Engineer: The target is the chemotaxis phosphatase CheX-like domain-containing protein from Bacillaceae.

Target sequence: MTTTTTANQQSKVITHLLNGTNTTMKSIIPVAQNVSKPQLLTEPPIVEYGVLIGITGDIKGKIMLSGDPAVFSGIGGVMFGMAVEGEMLVSFSGELGNMLAGGIATIIVNEGLTTDITAPTVLQGSTKISGYKKAIQLTAGFENLGELDVMFLLDS

Starting minibinder: MSERERELRRIYDNGLRRFERVLGPGTEELRRFRAVIEDSLRAVRAGDEPLLDIYEDAADRVYRILGRNYNYFEIAIVRLYALRMIYAEREFR

In silico complex, binder last:
């Protein structure tokens, strides 16, 4: 029996997820950016502002895009050439999360895997996130705008 | 035409051009999407509903138009430009 094959498959899926994230962010956000190496989180993340999206199929868990609202606002401003504030910021943040998750899902499906994503939930206020087995984080730095964290909160 | 009206027209034209790239020129989906935007902008001008409600209704209608014929990334792009148009209508009035 091939427990090594199962571990290799999980490692490949995680690699696709990480590479897909980098590719998608560069595709959708027209700003010079530097993405960190992945980090395994050992403490539950606390999110002050973020977008939570469920992912199902061959990968099960959640994708969280979080950071200072000003960074989301800055990204929106660059993308649309207009201020992104107030209620518009919340709606924009949700759609930015949708674009990220959708792009990642497309890349995963192109590798022959099955996946689907859920509607986004924008989190406002201090929220501790739990209910996962493993959390992997990337940090993306956007020139002159600040940083966003992308967290994969995996069920396995 | 005032400076604000010119800016609104630029935003509208850019959004429509983007929609045509995603939906294709002359498609039924594009025609139905234009109707969604027109309805939404009328609702913004009427001032009787919160912008979030107007946007959420528009986003749901966009999803129904595109359905399973477009991947989720393409749907999100169309929704995002709808968002821009709706909020710009309030912003630049």
């Amino acid at each position: 029996m091939t427990t090594t094959t199962t571990a290799n498959q999980q490692s490949k899926v995680i690699t696709h997820l990480l590479n897909g994230t980098n590719t998608t962010m560069k595709s959708i956000i027209p700003v010079a950016q530097n993405v960190s190496k992945p980090q395994l989180l050992t403490e539950p993340p606390i999110v002050e502002y973020g977008v939570l999206i469920g992912i199902t199929g061959d990968i099960k868990g959640k994708i969280m895009l979080s950071g200072d609202p000003a960074v989301f606002s800055g990204i929106g401003g660059v993308m649309f050439g207009m201020a992104v504030e107030g209620e518009m910021l919340v709606s924009f943040s949700g759609e930015l999360g949708n674009m990220l998750a959708g792009g990642i899902a497309t890349i995963i499906v192109n590798e022959g895997l099955t996946t689907d994503i859920t509607a986004p939930t924008v989190l406002q206020g201090s929220t501790k996130i739990s209910g996962y087995k493993k959390a992997i984080q990337l940090t993306a730095g956007f020139e002159n705008l600040g940083e966003l964290d992308v967290m994969f909160l995996l069920d396995s | 035409m005032s400076e604000r009206e010119r800016e609104l027209r630029r935003i509208y034209d850019n959004g429509l051009r983007r929609f045509e790239r995603v939906l294709g020129p002359g498609t039924e989906e594009l025609r139905r999407f234009r109707a969604v935007i027109e309805d939404s902008l009328r609702a913004v001008r009427a001032g009787d509903e919160p912008l979030l409600d107007i946007y959420e209704d528009a986003a749901d209608r966009v999803y129904r138009i595109l359905g399973r014929n477009y991947n989720y990334f393409e749907i999100a792009i169309v929704r995002l430009y709808a968002l821009r148009m709706i909020y710009a209508e309030r912003e630049f009035r």

Analyst: All structures and binding effects discussed here are computed predictions rather than measurements.

Engineer: What does L52H, in the binder's helix 3, do?

Analyst: Predicted binding is essentially unchanged. L52 only grazes target S91, whereas histidine hydrogen-bonds to it and makes a backbone hydrogen bond with target E87. These bonds bring no evident benefit, so the starting design remains the template, the best design so far.

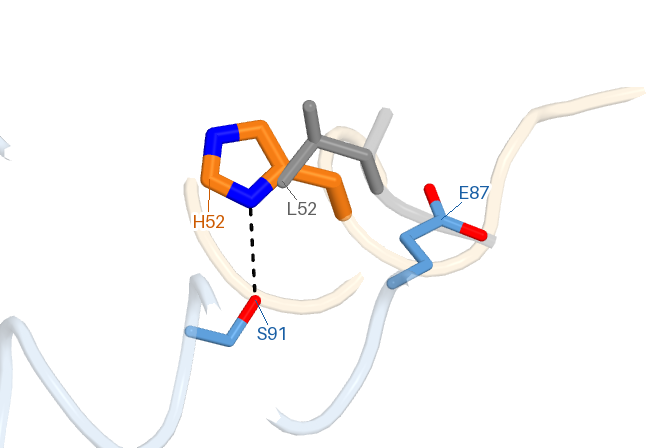
L52H beside target E87 and S91, with the old side chain gray, the new one orange and target residues blue. In every panel, a dashed line is a polar contact in that particular model; only those that persist from model to model count as bonds in the text.

Engineer: And Y55L in helix 3 with Y87F in helix 4?

Analyst: This mutant is a poorer predicted binder and is dropped. In the template, Y55 rests on target S91 and E95, hydrogen-bonding to the latter, while Y87 meets target E87 and M88. The mutant cannot be placed reliably, so its contacts are unknown, and neither substitution can be blamed alone.

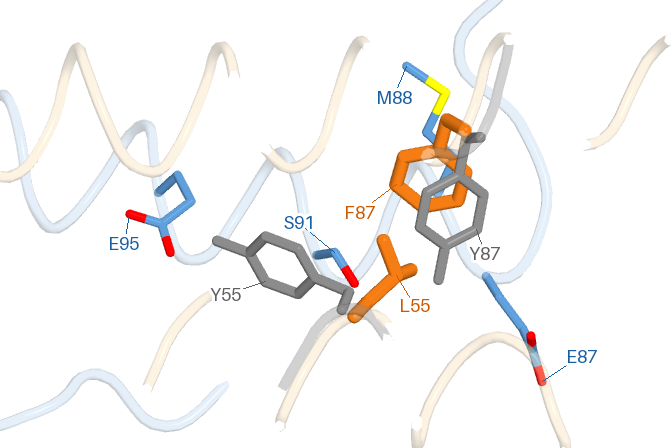
Y55L and Y87F overlaid on the template's pose, with target E87, M88, S91 and E95.

Engineer: What about Y72H, at the start of helix 4?

Analyst: It is predicted to strengthen binding, and joins the template. Tyrosine hydrogen-bonds to target N98 and lies against N98 and I117. Histidine keeps the I117 contact but bonds to target D116 instead. The smaller ring may fit better beside this strand.

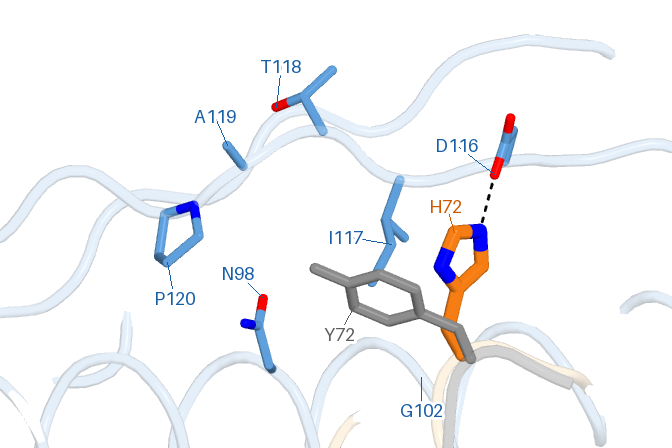
Y72H among target residues including N98, D116 and I117.

Engineer: How does I77E fare, further along that helix?

Analyst: The modelled interaction gets stronger, so E77 is kept. Isoleucine scarcely reaches target M99, while glutamate packs against it. Plausibly, the longer side chain lays its methylene groups on the methionine and leaves its charge in water.

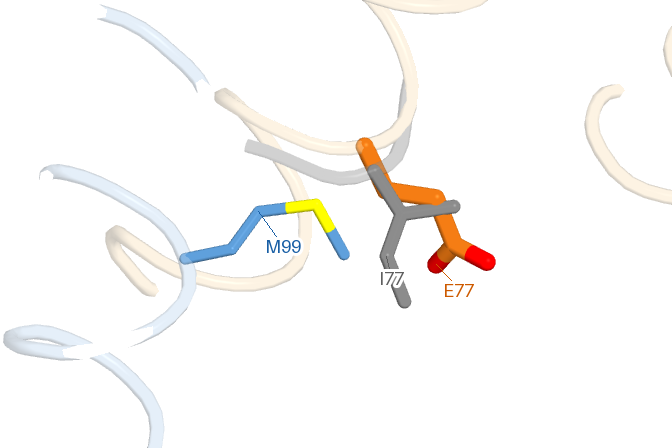
I77E next to target M99.

Engineer: And F33V, in helix 2?

Analyst: The predicted effect is strongly positive, and V33 enters the template. Neither residue makes lasting contact with the target, although binder Y81 picks up packing against target F80. A smaller side chain might let the binder's helices settle differently, but the contacts alone don't explain so large a gain.

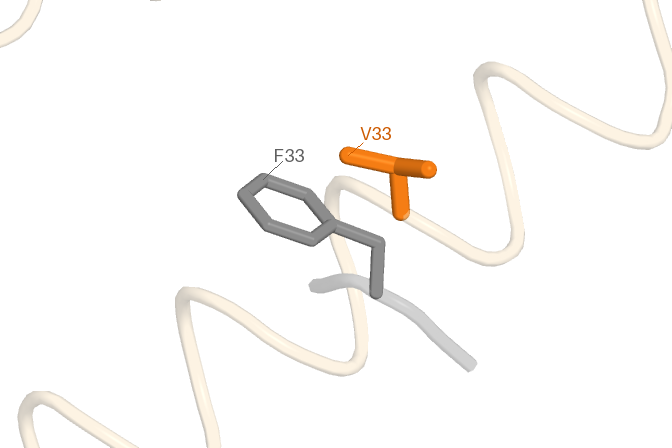
F33V, with no target residue near enough to draw.

Engineer: What happens with L80E in helix 4?

Analyst: It is predicted to weaken binding greatly, so leucine stays. L80 nestles among target F80, F92, E95 and M99. The mutant has no dependable pose, but burying a carboxylate in this mostly hydrophobic patch, beside another glutamate, is probably costly.

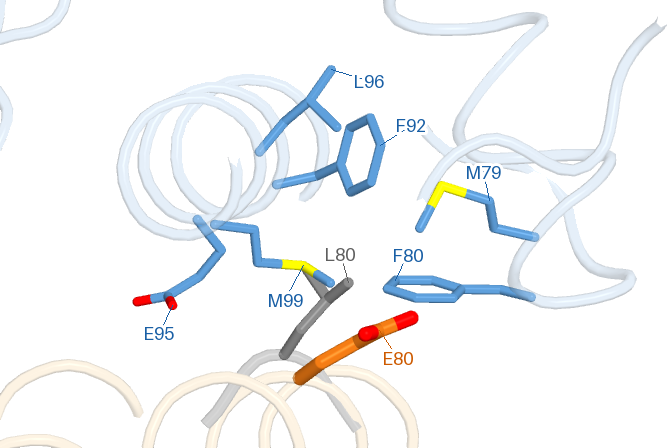
L80E amid target residues including F80, F92, E95 and M99.

Engineer: Suppose E77K and R84M come together, both in helix 4?

Analyst: Predicted binding holds level, and the template stands. Lysine contacts target M99 as glutamate does, hinting that reach matters more than charge there. R84 touches target F80 and hydrogen-bonds to its backbone, while methionine trades that bond for wider packing on target F80, M82, V84 and F92. Elsewhere, contacts come and go: binder R18 reaches target M79 and F80, for instance, while binder A88 leaves target M82. Opposing effects could be cancelling.

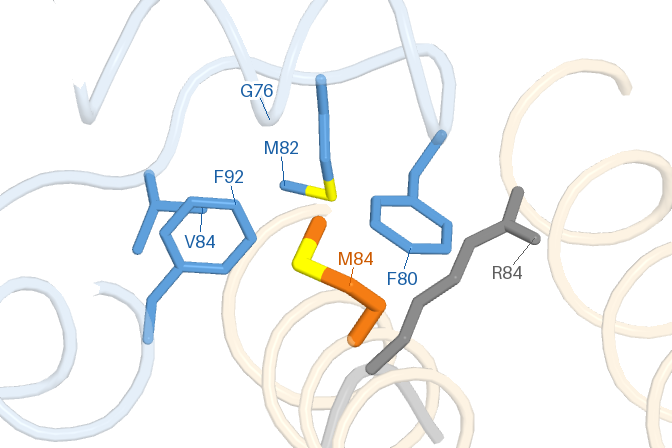
R84M with target residues including F80, M82, V84 and F92.

Engineer: What does A76L do in the same helix?

Analyst: The modelled interaction gets much weaker, so alanine is retained. Both residues sit against target N98 and M99, but with leucine, binder Y55, H72 and F73 lose their respective contacts with target S91, D116 and M99. The added bulk seems to disturb the fit around it.

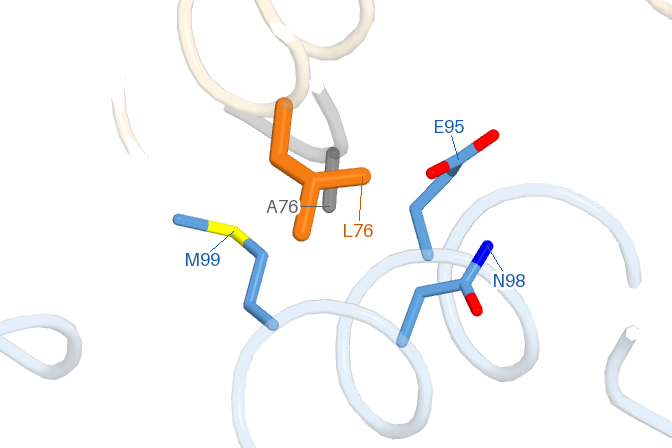
A76L facing target E95, N98 and M99.

Engineer: And H72I?

Analyst: The predicted effect is neutral, and H72 stays. Isoleucine gives up the hydrogen bond to target D116, keeps target I117 and adds target G102, while binder E91 slips off target M82. The D116 bond therefore looks replaceable by packing, and histidine's advantage over tyrosine may owe more to size.

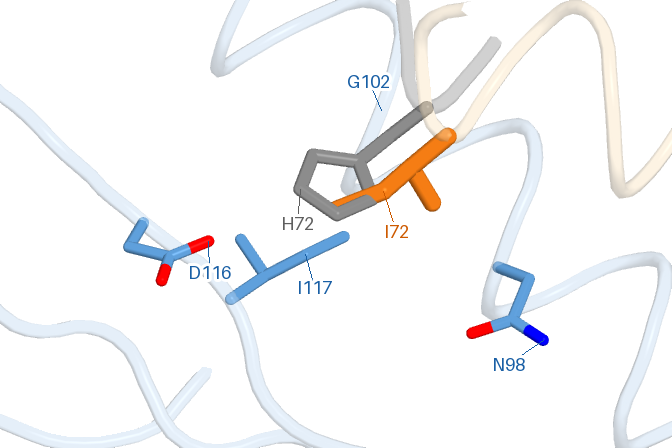
H72I near target N98, G102, D116 and I117.

Engineer: What about R68G, in the loop before helix 4?

Analyst: It makes little difference to predicted binding and isn't carried forward. Neither arginine nor glycine consistently touches the target, which may explain the tolerance.

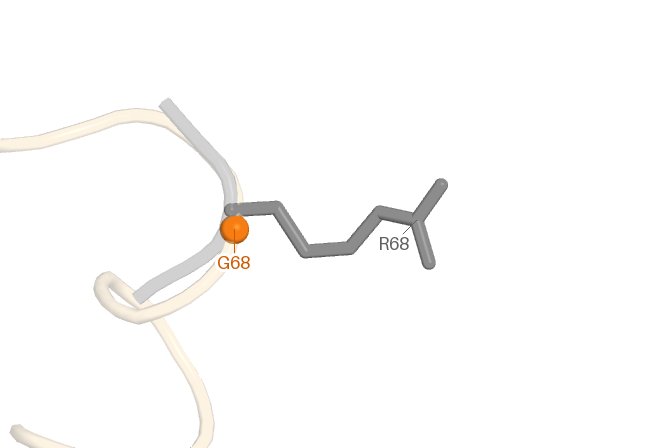
R68G, with no target residue within drawing range.

Engineer: How do F73Y and E91A do together, at opposite ends of helix 4?

Analyst: This mutant is a better predicted binder and becomes the template. Tyrosine preserves phenylalanine's packing on target I28, M99, G102 and G103 and extends to T24. Those glycines, lacking side chains, probably leave room for a flat ring. Binder A91 only brushes target M82, which E91 packs against, and binder L83 gains target M88. Neither substitution appears alone, so the credit belongs to the pair.

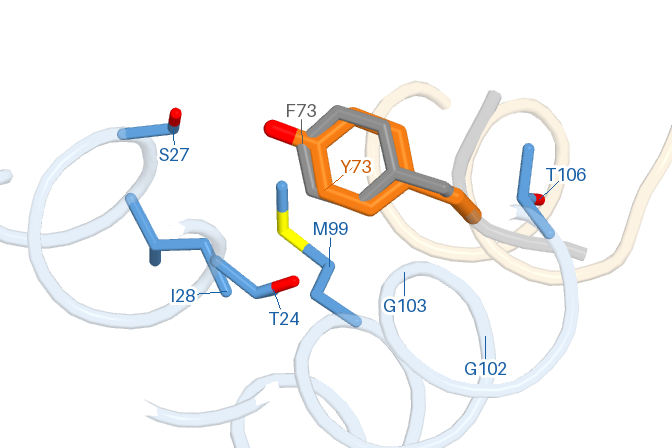
F73Y with target residues including T24, I28, M99, G102 and G103.

Engineer: What is the effect of A76D?

Analyst: The predicted effect is strongly negative, leaving the template as it is. Aspartate retains alanine's contact with target M99 and hydrogen-bonds to target N98, but its charge lies close to target E95, which probably repels it. Despite some gains elsewhere, binder H72 loses target D116 and I117, and binder Y73 loses target T24.

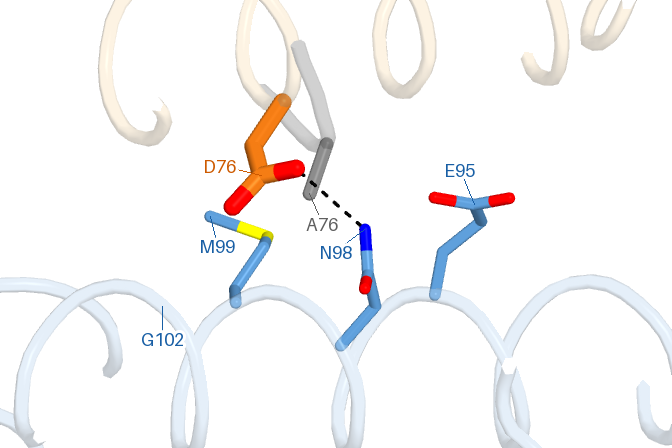
A76D beside target E95, N98, M99 and G102.

Engineer: And E77I on this template?

Analyst: It gives a far poorer predicted binder, so glutamate remains. Packing on target M99 dwindles to a graze, and binder Y73, L83 and F92 lose target T24, F80 and M82, respectively. This again suggests a preference for a long, flexible side chain over a beta-branched one.

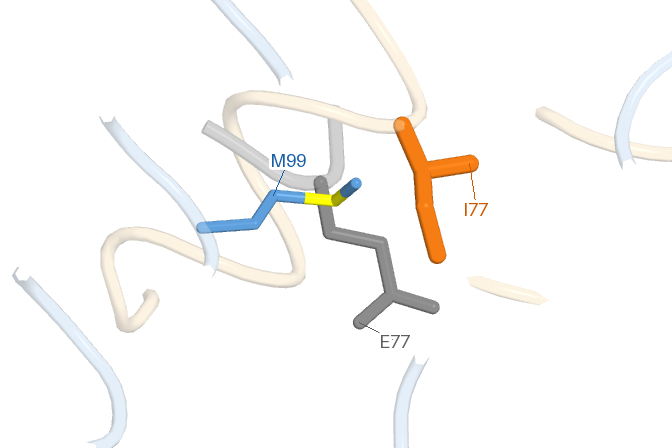
E77I alongside target M99.

Engineer: What about H72K combined with Y73D?

Analyst: The pair is predicted to weaken binding sharply and is discarded. Lysine still touches target I117 and turns the hydrogen bond with target D116 into a salt bridge. Aspartate keeps target G102 and G103 and hydrogen-bonds to T106, but forfeits the ring's contacts with T24, I28 and M99. Binder L83 also loses target F80 and M88. Losing the ring is a likely cause, though the two effects aren't separated.

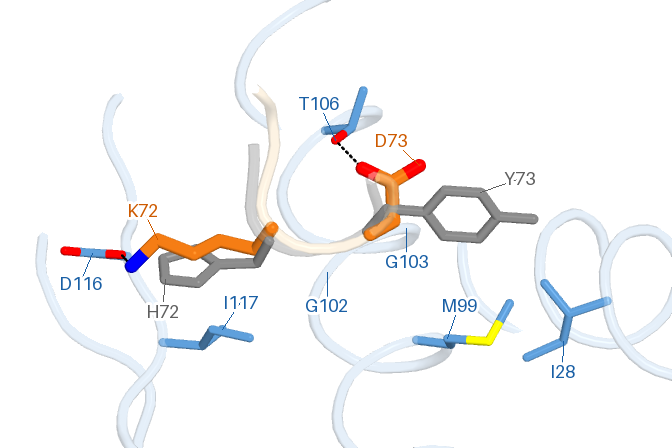
H72K and Y73D with target residues including I28, M99, T106, D116 and I117.

Engineer: How does A76V with R84L turn out?

Analyst: The modelled interaction becomes far weaker, and neither is kept. Valine holds target M99 but loses alanine's contact with N98. Leucine adds target M82 and M88 to arginine's contact with F80, yet binder L83 loses target F80 and M88, and binder Y55 leaves target S91. Crowding at 76 would agree with A76L, but R84L may contribute.

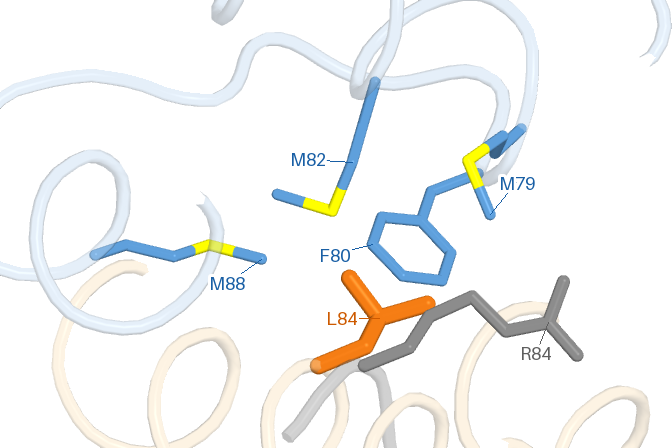
R84L near target M79, F80, M82 and M88.

Engineer: And A76F with L83W, also in helix 4?

Analyst: This is a much poorer predicted binder, so the template is unchanged. Phenylalanine adds target I117 to alanine's contacts. Tryptophan, like leucine, meets target F80, M88 and F92, and it also reaches V84 and hydrogen-bonds to S91. Amid other shifts, binder Y55, Y73 and L80 lose target S91, T24 and E95, respectively. The large rings may keep the helix from seating well, though neither can be singled out.

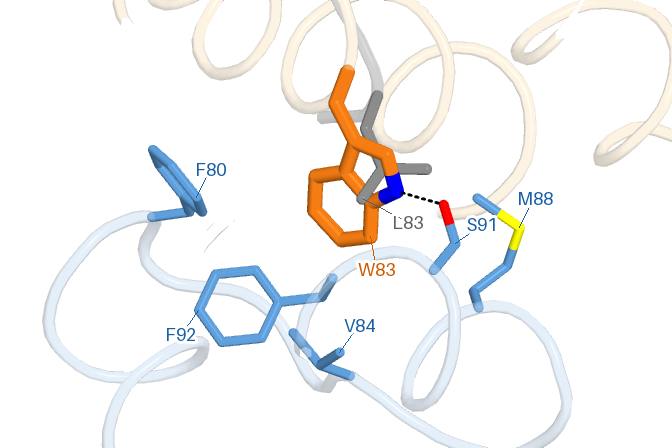
L83W among target F80, V84, M88, S91 and F92.

Engineer: Which design is best overall?

Analyst: The template carrying F33V, Y72H, F73Y, I77E and E91A. It is a far better predicted binder than the start, with a confidently modelled interface.

Its sequence is: MSERERELRRIYDNGLRRFERVLGPGTEELRRVRAVIEDSLRAVRAGDEPLLDIYEDAADRVYRILGRNYNHYEIAEVRLYALRMIYAERAFR

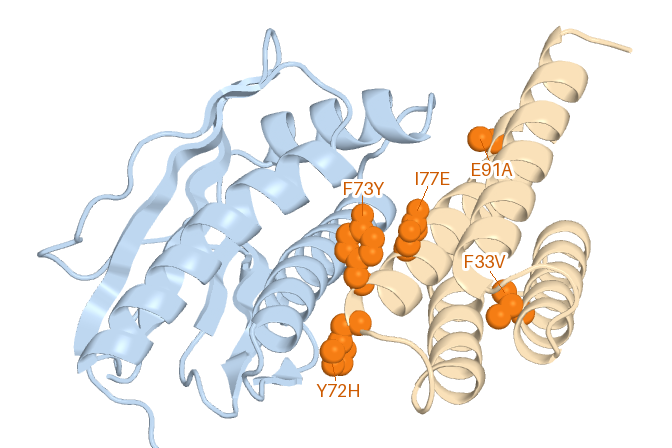
The whole final complex, with the target pale blue, the binder pale orange and side chains that differ from the start as orange spheres.

Engineer: So what does this target want from a binder?

Analyst: The predictions favor a helix laid along the target's phenylalanines and methionines. Hydrophobic binder L80 and L83 cover target F80 and F92, with binder Y81, R84, Y87, A88 and F92 extending the contact around target F80, M82 and M88. Binder Y55 and R79 give target E95 a hydrogen bond and a salt bridge.

They also favor a tiny alanine at binder position 76, an aromatic ring at 73, histidine or isoleucine at 72, and a long side chain such as glutamate at 77 to reach target M99. Away from the interface, valine is preferred to phenylalanine at 33.

They disfavor bulk at 76, negative charge at 76, 80 and probably 73, isoleucine at 77, and the pairing of Y55L with Y87F. An extra hydrogen bond or contact does not by itself mean stronger predicted binding, especially when neighboring residues lose theirs.